The site on this bacterial ImmA/IrrE family metallo-endopeptidase posed a problem of mixed chemistry. Acidic side chains lay close to aromatic and aliphatic ones, so a binder had to bury greasy surface without stranding the neighbouring charges.

Target sequence: MKHPELTDVFVAAFDRLEPYIEKKYGIPVRIRDVPNPFTGDLDGAEIHVDYDVDPETALFIIAHLFGHTVQWNLSSRARTLGLTPVTPPVAEEVLKELLQYEHEAAQYSITLFHEAGVWELDRWLTDFSACDLAYLSHFYRTGEKREFFSFWTAGTPLLTPLPIPLFFPEKWLSRWDGVVI

Starting design, a 73-residue minibinder: SLEEIVARAAEKRARRARDDGSSTEFFFFPVPLGGGTTVEVPLSSSSLSPSERAFLPKNLSRFIREELREEEQ

The predicted pose of the binder on its target:
Amino acid sequence: MKHPELTDVFVAAFDRLEPYIEKKYGIPVRIRDVPNPFTGDLDGAEIHVDYDVDPETALFIIAHLFGHTVQWNLSSRARTLGLTPVTPPVAEEVLKELLQYEHEAAQYSITLFHEAGVWELDRWLTDFSACDLAYLSHFYRTGEKREFFSFWTAGTPLLTPLPIPLFFPEKWLSRWDGVVI
Amino acid sequence: SLEEIVARAAEKRARRARDDGSSTEFFFFPVPLGGGTTVEVPLSSSSLSPSERAFLPKNLSRFIREELREEEQ
């Protein structure tokens, strides 16, 4: 974990978000055995979280995969980006598109937090999402998996919430492509 | 069966500990399943972190209960 001192805050937020996602959006969050090295999975209709992850990682996973779940239900292009294996190094044009895909998911994530009444984690979600983006950018450019928190920068520009359109969750292909941390 | 599910969970955690270079010692960790039932799960680690103590018993319980239901279908 990056913030072990905030463990209780992360657990409380997870416990608020999980039932909210299911009740509001009809998307169950399930605790499953997600194969190593992955920590989560989505299929467009459900979010899976590995049972053996710390609460900071688990909270980021459900928020981030919720963002992708929104994207997959709204855009066939987003589904293609999420389902197509990435072989580094990627061309700059593809990289830009992949990073926009990840950034947009984070914008849905912060909207989700606010809708569920979680306002105290904007700084955390923003900086964690920026760290994730930097990690992925390095991996997509080089093929190297550096330590995730080596990309941490505090005080990154705050995420802009993105309104979540109406959609009805639809199952697509399950993918073992959660956050590798 | 319950025993098979618990063994799978313990093996996965042991693999992660080996991959991280952590201790392979086992401690039995009580996991409540509801209805007064508690199962002891062997976990690889010399100690659980504060976050693991706060979160792992709940998530293991949810995982085990769902696996048992799927086996009975």
């Amino acid at each position: 974990m990056k913030h072990p001192e905030l463990t209780d805050v992360f657990v409380a937020a997870f416990d608020r978000l999980e039932p909210y996602i299911e009740k509001k959006y009809g998307i169950p969050v399930r605790i499953r055995d997600v194969p190593n090295p992955f920590t989560g999975d989505l299929d467009g209709a459900e979010i899976h979280v590995d049972y053996d992850v710390d609460p900071e990682t688990a909270l980021f996973i459900i928020a981030h995969l919720f963002g992708h779940t929104v994207q997959w239900n709204l855009s066939s292009r987003a589904r293609t980006l999420g389902l197509t294996p990435v072989t580094p190094p990627v061309a700059e044009e593809v990289l830009k598109e992949l990073l926009q895909y990840e950034h947009e998911a984070a914008q849905y994530s912060i909207t989700l937090f606010h809708e569920a009444g979680v306002w105290e984690l904007d700084r955390w979600l923003t900086d964690f999402s920026a760290c994730d983006l930097a990690y992925l950018s390095h991996f997509y450019r080089t093929g190297e998996k550096r330590e995730f928190f080596s990309f941490w920068t505090a005080g990154t520009p705050l995420l802009t919430p993105l309104p979540i359109p109406l959609f009805f969750p639809e199952k697509w292909l399950s993918r073992w492509d959660g956050v590798v941390i | 069966s319950l025993e098979e599910i618990v063994a799978r969970a313990a093996e996965k955690r042991a693999r992660r500990a080996r991959d991280d270079g952590s201790s392979t010692e086992f401690f039995f960790f009580p996991v409540p399943l509801g209805g007064g039932t508690t199962v002891e799960v062997p976990l690889s680690s010399s100690s659980l972190s504060p976050s693991e103590r706060a979160f792992l018993p709940k998530n293991l319980s949810r995982f085990i209960r769902e696996e048992l239901r799927e086996e009975e279908q």

All structures were modelled, and every binding effect should be read as a prediction drawn from them, not a measurement.

The binder met the site with two helices. The first faced target Asp33, Asp50, Tyr51 and Asp52, while the second ran from the patch around target Val11 to Arg32. Each candidate was built on, and compared with, the working design, the best one so far. Replacements always refer to the binder.

## Candidate 1

Modelling Phe55Trp + Leu60Val + Arg62Phe suggested poorer binding. Phe55 had rested on target Val11, Phe14, Asp54, Pro55 and Ala58, and Leu60 on target Tyr51. Arg62 had formed a salt bridge with target Glu18 and a hydrogen bond to the Val29 backbone, neither possible for phenylalanine. The variant could not be placed reliably, so its new contacts were unknown.

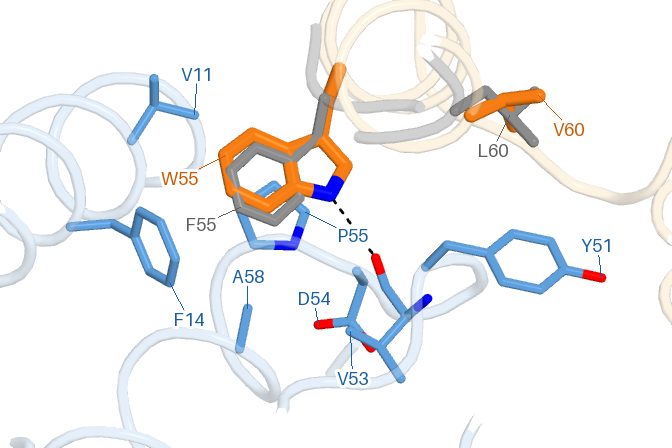
Phe55Trp and Leu60Val near target Phe14, Tyr51 and Pro55, with old side chains gray, new ones orange and target residues blue. These views use one predicted model apiece and draw its polar contacts as dashes; the text counts only contacts that most of the models share.

## Candidate 2

Should the binder carry Arg13Met + Pro30Phe, its affinity was predicted to fall sharply. Arg13 had paired with target Asp52, which neutral methionine could not do, whereas strand residue Pro30 had no lasting contact. No dependable complex emerged, leaving a lost charge pair and a disturbed fold both possible.

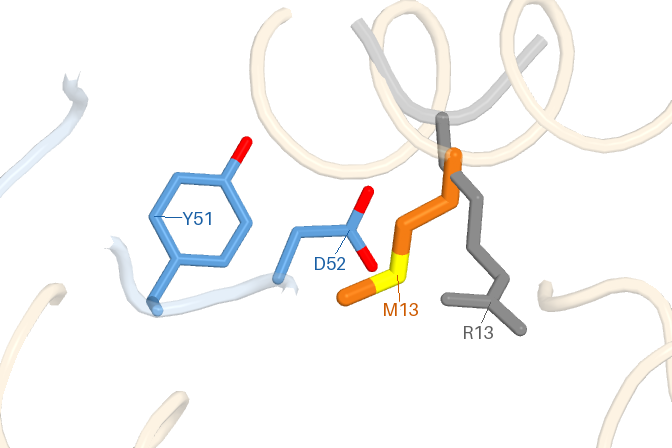
Arg13Met beside target Tyr51 and Asp52.

## Candidate 3

The Phe55Leu + Leu60Phe + Arg62Ala variant, modelled with the target, was seemingly a far weaker binder. Its placement was uncertain, but it had given up both the ring at 55 and the bridge to target Glu18, while adding bulk beside target Tyr51. Any of these could have mattered.

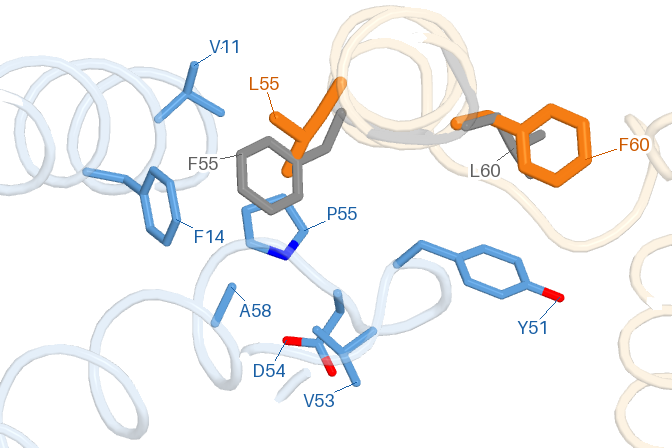
Phe55Leu and Leu60Phe near target Val11, Phe14 and Tyr51.

## Candidate 4

Predicted binding with Ala9Arg + Lys58Arg worsened. Ala9 had sat against target Tyr51, and Lys58 had paired with target Asp15. Arginine preserved the charge at 58 but may have been too large at 9, although there was no trustworthy structure to confirm this.

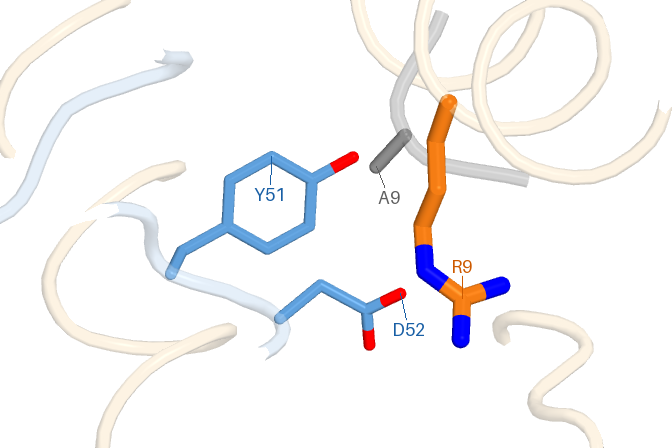
Ala9Arg next to target Tyr51 and Asp52.

## Candidate 5

Predicted affinity for the Arg62Met + Phe63His + Glu70Asp variant went down. Phe63 had covered target Arg32, Asp33 and Tyr51, and Glu70 had bridged to that same arginine. The binding geometry was unresolved. A lost charge at 62, a more polar ring and a shorter acid were all plausible causes.

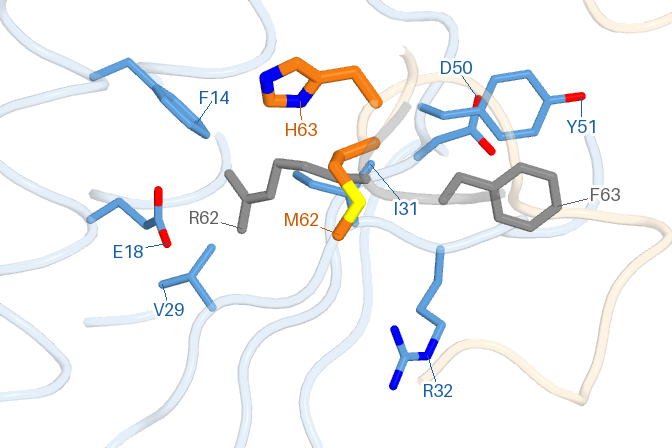
Phe63His and Arg62Met, laid onto the earlier design's pose, near target Glu18, Ile31, Arg32 and Tyr51.

## Candidate 6

With Thr24Val + Lys58Arg + Asn59Met, the binder was expected to bind more tightly. Arg58 kept the bridge to target Asp15, and loop position 24 stayed off the interface. Met59 lay on target Ile31 and Tyr51 as asparagine had, but its nonpolar chain probably suited them better. Binder Phe63 also reached Ile31. This became the working design, and its tolerance of Arg58 pointed to Ala9Arg as the likelier problem in candidate 4.

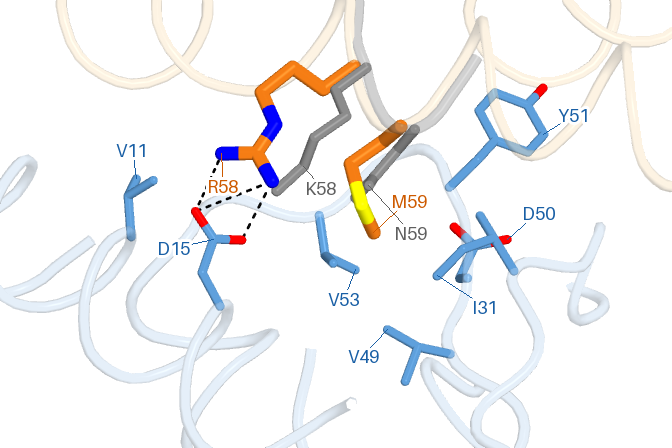
Asn59Met and Lys58Arg near target Asp15, Ile31 and Tyr51.

## Candidate 7

Modelling Phe55Tyr + Glu70Ile suggested essentially unchanged binding. Of the former ring's partners, Tyr55 retained only target Val11 and Pro55, and Ile70 merely grazed target Arg32 in place of a salt bridge. Binder Ser51 lost contacts too. These losses did not explain the level result, and neither replacement was kept.

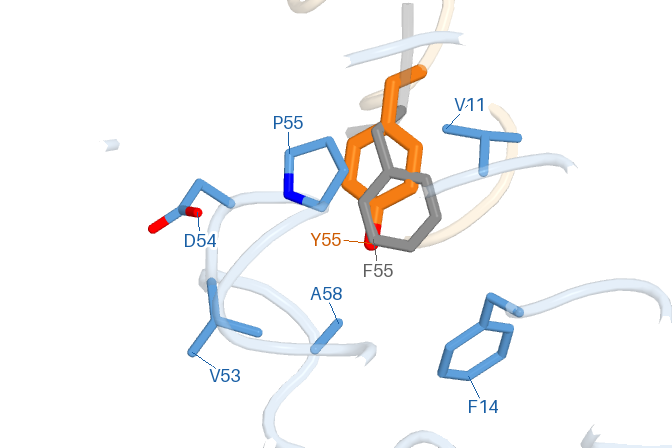
Phe55Tyr among target Val11, Phe14, Pro55 and Ala58.

## Candidate 8

Should the binder carry Lys12Glu + Ser51Ala + Phe55Tyr, its affinity was predicted to fall. Lys12 had bridged target Asp33 and Asp50 and hydrogen-bonded to the Val34 backbone. Glu12 did none of this, and Ala51 lost serine's hydrogen bond to target Thr7. Tyr55 again made reduced contact. Since tyrosine had been tolerated in candidate 7, placing an acid among acids was the leading suspect.

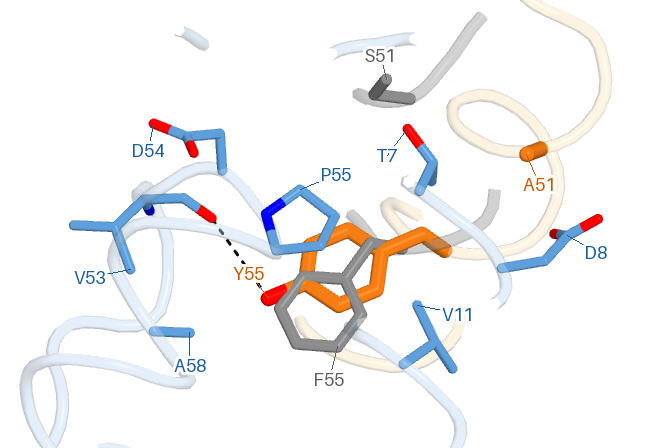
Phe55Tyr and Ser51Ala near target Thr7, Val11 and Pro55.

## Candidate 9

The Arg58Lys + Met59Ser + Glu70Arg variant, modelled in complex, appeared to be a much weaker binder. No convincing arrangement was found. Lysine had already paired with target Asp15 in the starting design, so suspicion fell on small, polar Ser59 replacing methionine over target Ile31 and Tyr51, or on Arg70 facing target Arg32.

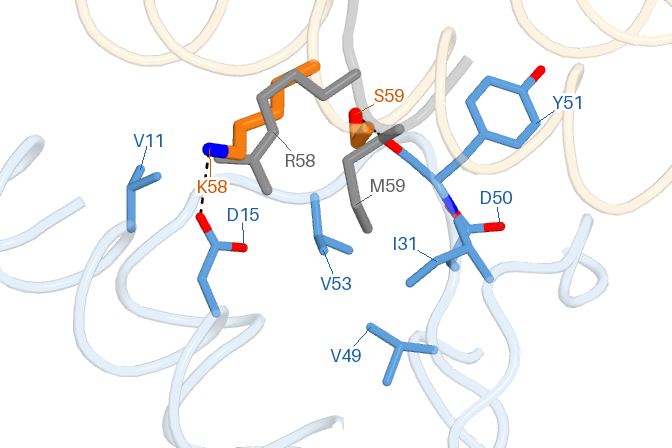
Met59Ser and Arg58Lys near target Asp15, Ile31 and Tyr51.

## Candidate 10

Computed binding with Phe55Val + Arg58Lys worsened. Lys58 maintained the bridge to target Asp15, but Val55 reached only target Pro55. Valine was probably too short to span the hydrophobic patch that phenylalanine had covered.

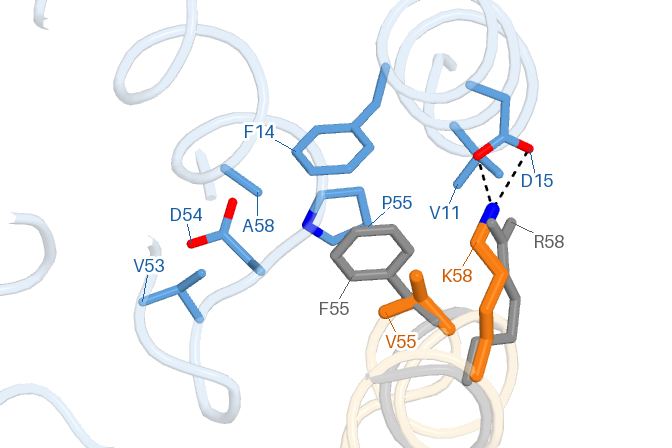
Phe55Val and Arg58Lys near target Val11, Phe14, Asp15 and Pro55.

## Candidate 11

Predicted affinity for the Ser22Glu + Glu70Arg variant went up. Loop position 22 had no regular partner before or after. Arg70 lay against target Arg32, trading a salt bridge for neighbouring positive charges, so the contacts did not account for the gain. Both replacements entered the working design, which made Met59Ser the more likely liability in candidate 9.

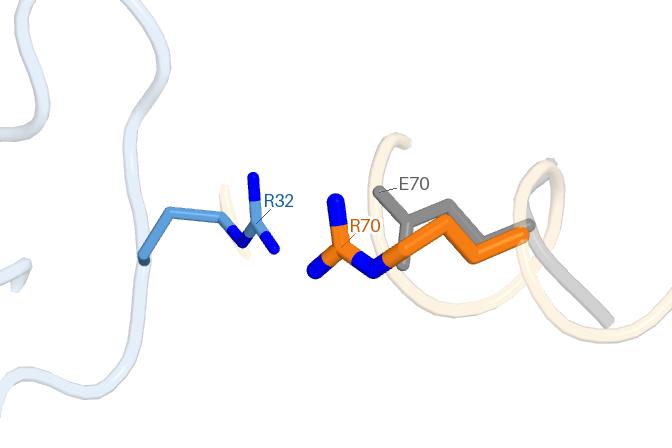
Glu70Arg beside target Arg32.

## Candidate 12

With Val6Ile + Gly35Glu + Pro57Ala, tighter binding was expected. None of these positions engaged the target steadily, before or after. Elsewhere, binder Ser51 gained a hydrogen bond to target Asp8, and binder Glu52 left the like-charged target Asp52 and touched Met1, while binder Phe63 lost target Ile31. Removing a proline may have steadied the second helix, though no replacement was tested alone. All three were carried forward.

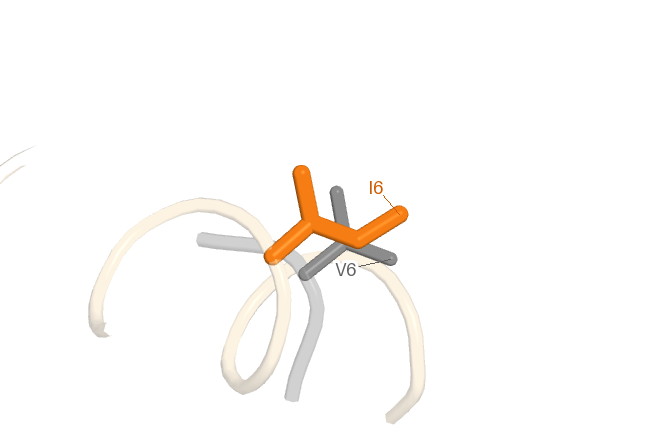
Val6Ile, with no target residue close enough to be drawn.

## Candidate 13

Modelling Arg16Ile + Phe63Val suggested weaker binding. Arg16 had bridged target Asp50 and Asp52 and hydrogen-bonded to Asn36 and the Asp52 backbone, whereas Ile16 only leaned on Asp52. Val63 still touched target Arg32 and Tyr51, exchanging Asp33 for Ile31. The dismantled polar network seemed the larger cost.

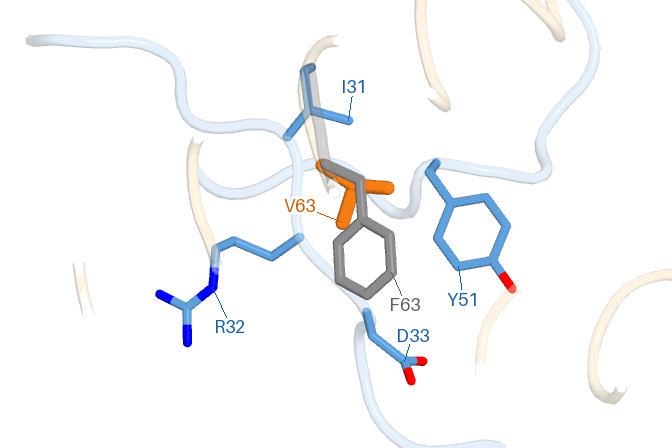
Phe63Val among target Ile31, Arg32, Asp33 and Tyr51.

## Candidate 14

Should the binder carry Lys12Ile + Arg58Thr, its affinity was predicted to drop. Ile12 still met target Tyr51 but lost the bridges to Asp33 and Asp50 and the bond to Val34. Thr58 no longer reached target Asp15, and binder Arg16 lost its backbone hydrogen bond. Nonpolar contact apparently could not substitute for these charge pairs.

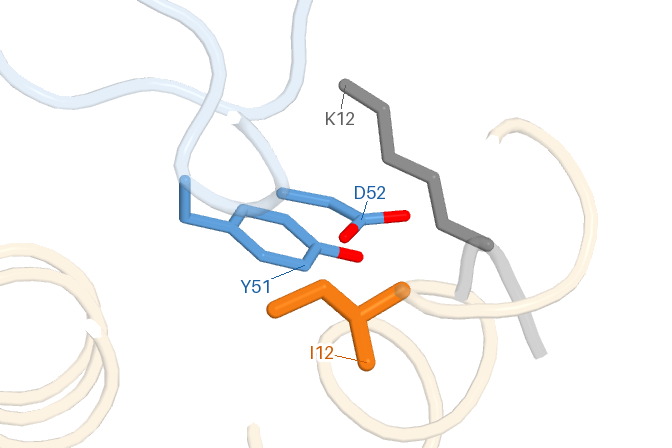
Lys12Ile near target Tyr51 and Asp52, with the old binder laid onto the new pose.

## Candidate 15

The Asp19Arg + Pro32Asp + Glu40Thr variant, modelled with the target, was seemingly no different as a binder. All three positions had been outside the interface, and only Arg19 now brushed the target, at Ile181. The working design was retained.

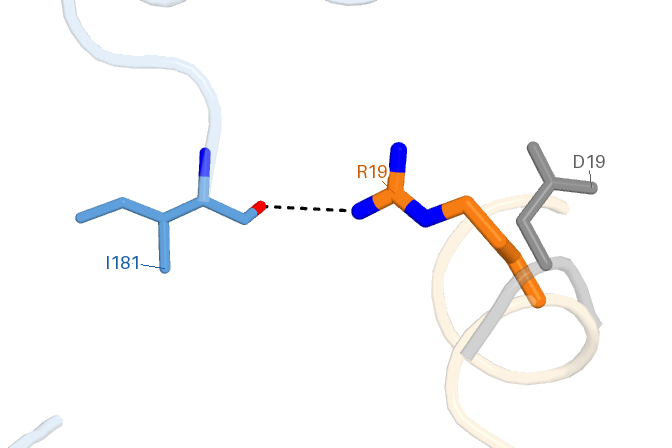
Asp19Arg near target Ile181.

## Candidate 16

Predicted binding with Arg18Glu + Phe28Pro improved. Neither binder position held a persistent target contact in either form, so any effect was presumably indirect, perhaps through the fold or overall charge. Both replacements were adopted.

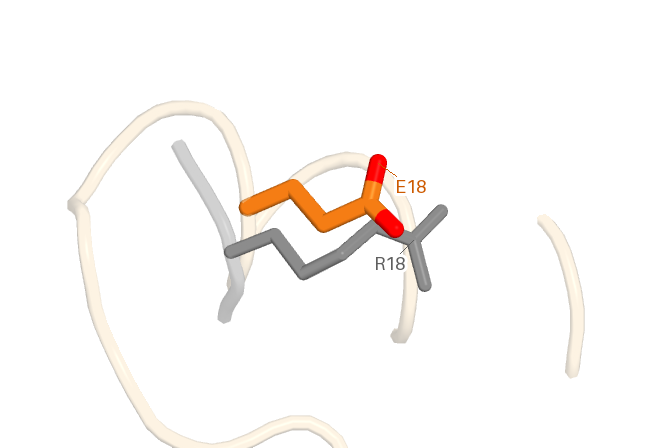
Arg18Glu, with no target residue near enough to be shown.

## What the predictions favored

Candidate 16 was the best design overall, with a confidently modelled interface and far better predicted binding than the start. It combined the replacements from candidates 6, 11, 12 and 16.

Final design: SLEEIIARAAEKRARRAEDDGESVEFFPFPVPLGEGTTVEVPLSSSSLSPSERAFLARMLSRFIREELRREEQ

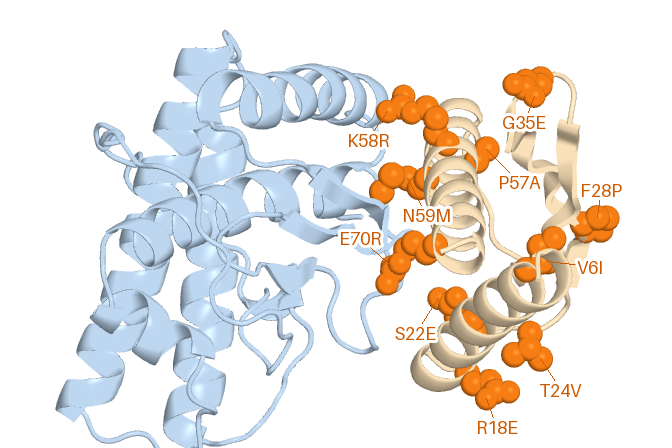
The final complex, with the target pale blue, the binder pale orange and side chains that differ from the start as orange spheres.

Because replacements always came in groups, single-position preferences remained inferences. The predictions favored long, basic binder side chains opposite the target's acids: Lys12, Arg13 and Arg16 at the Asp33, Asp50 and Asp52 cluster, joined in the final model by Arg8, with Arg58 at Asp15 and Arg62 at Glu18.

Between these charges, they favored nonpolar cover. Binder Phe55 spanned target Val11, Phe14 and Pro55, with tyrosine tolerated, while small Ala9 and the larger Met59, Leu60 and Phe63 surrounded target Tyr51. At the edges, binder Ser51 hydrogen-bonded to target Asp8 and binder Glu66 paired with target Arg32. Position 70 did not need an acid, and several gains came with changes outside the interface.

The changes to avoid, judging by the candidates predicted to bind worse, were removing positive charge at binder positions 12, 13, 16, 58 or 62, adding bulk at 9, and shrinking the side chains at 55, 59 or 63.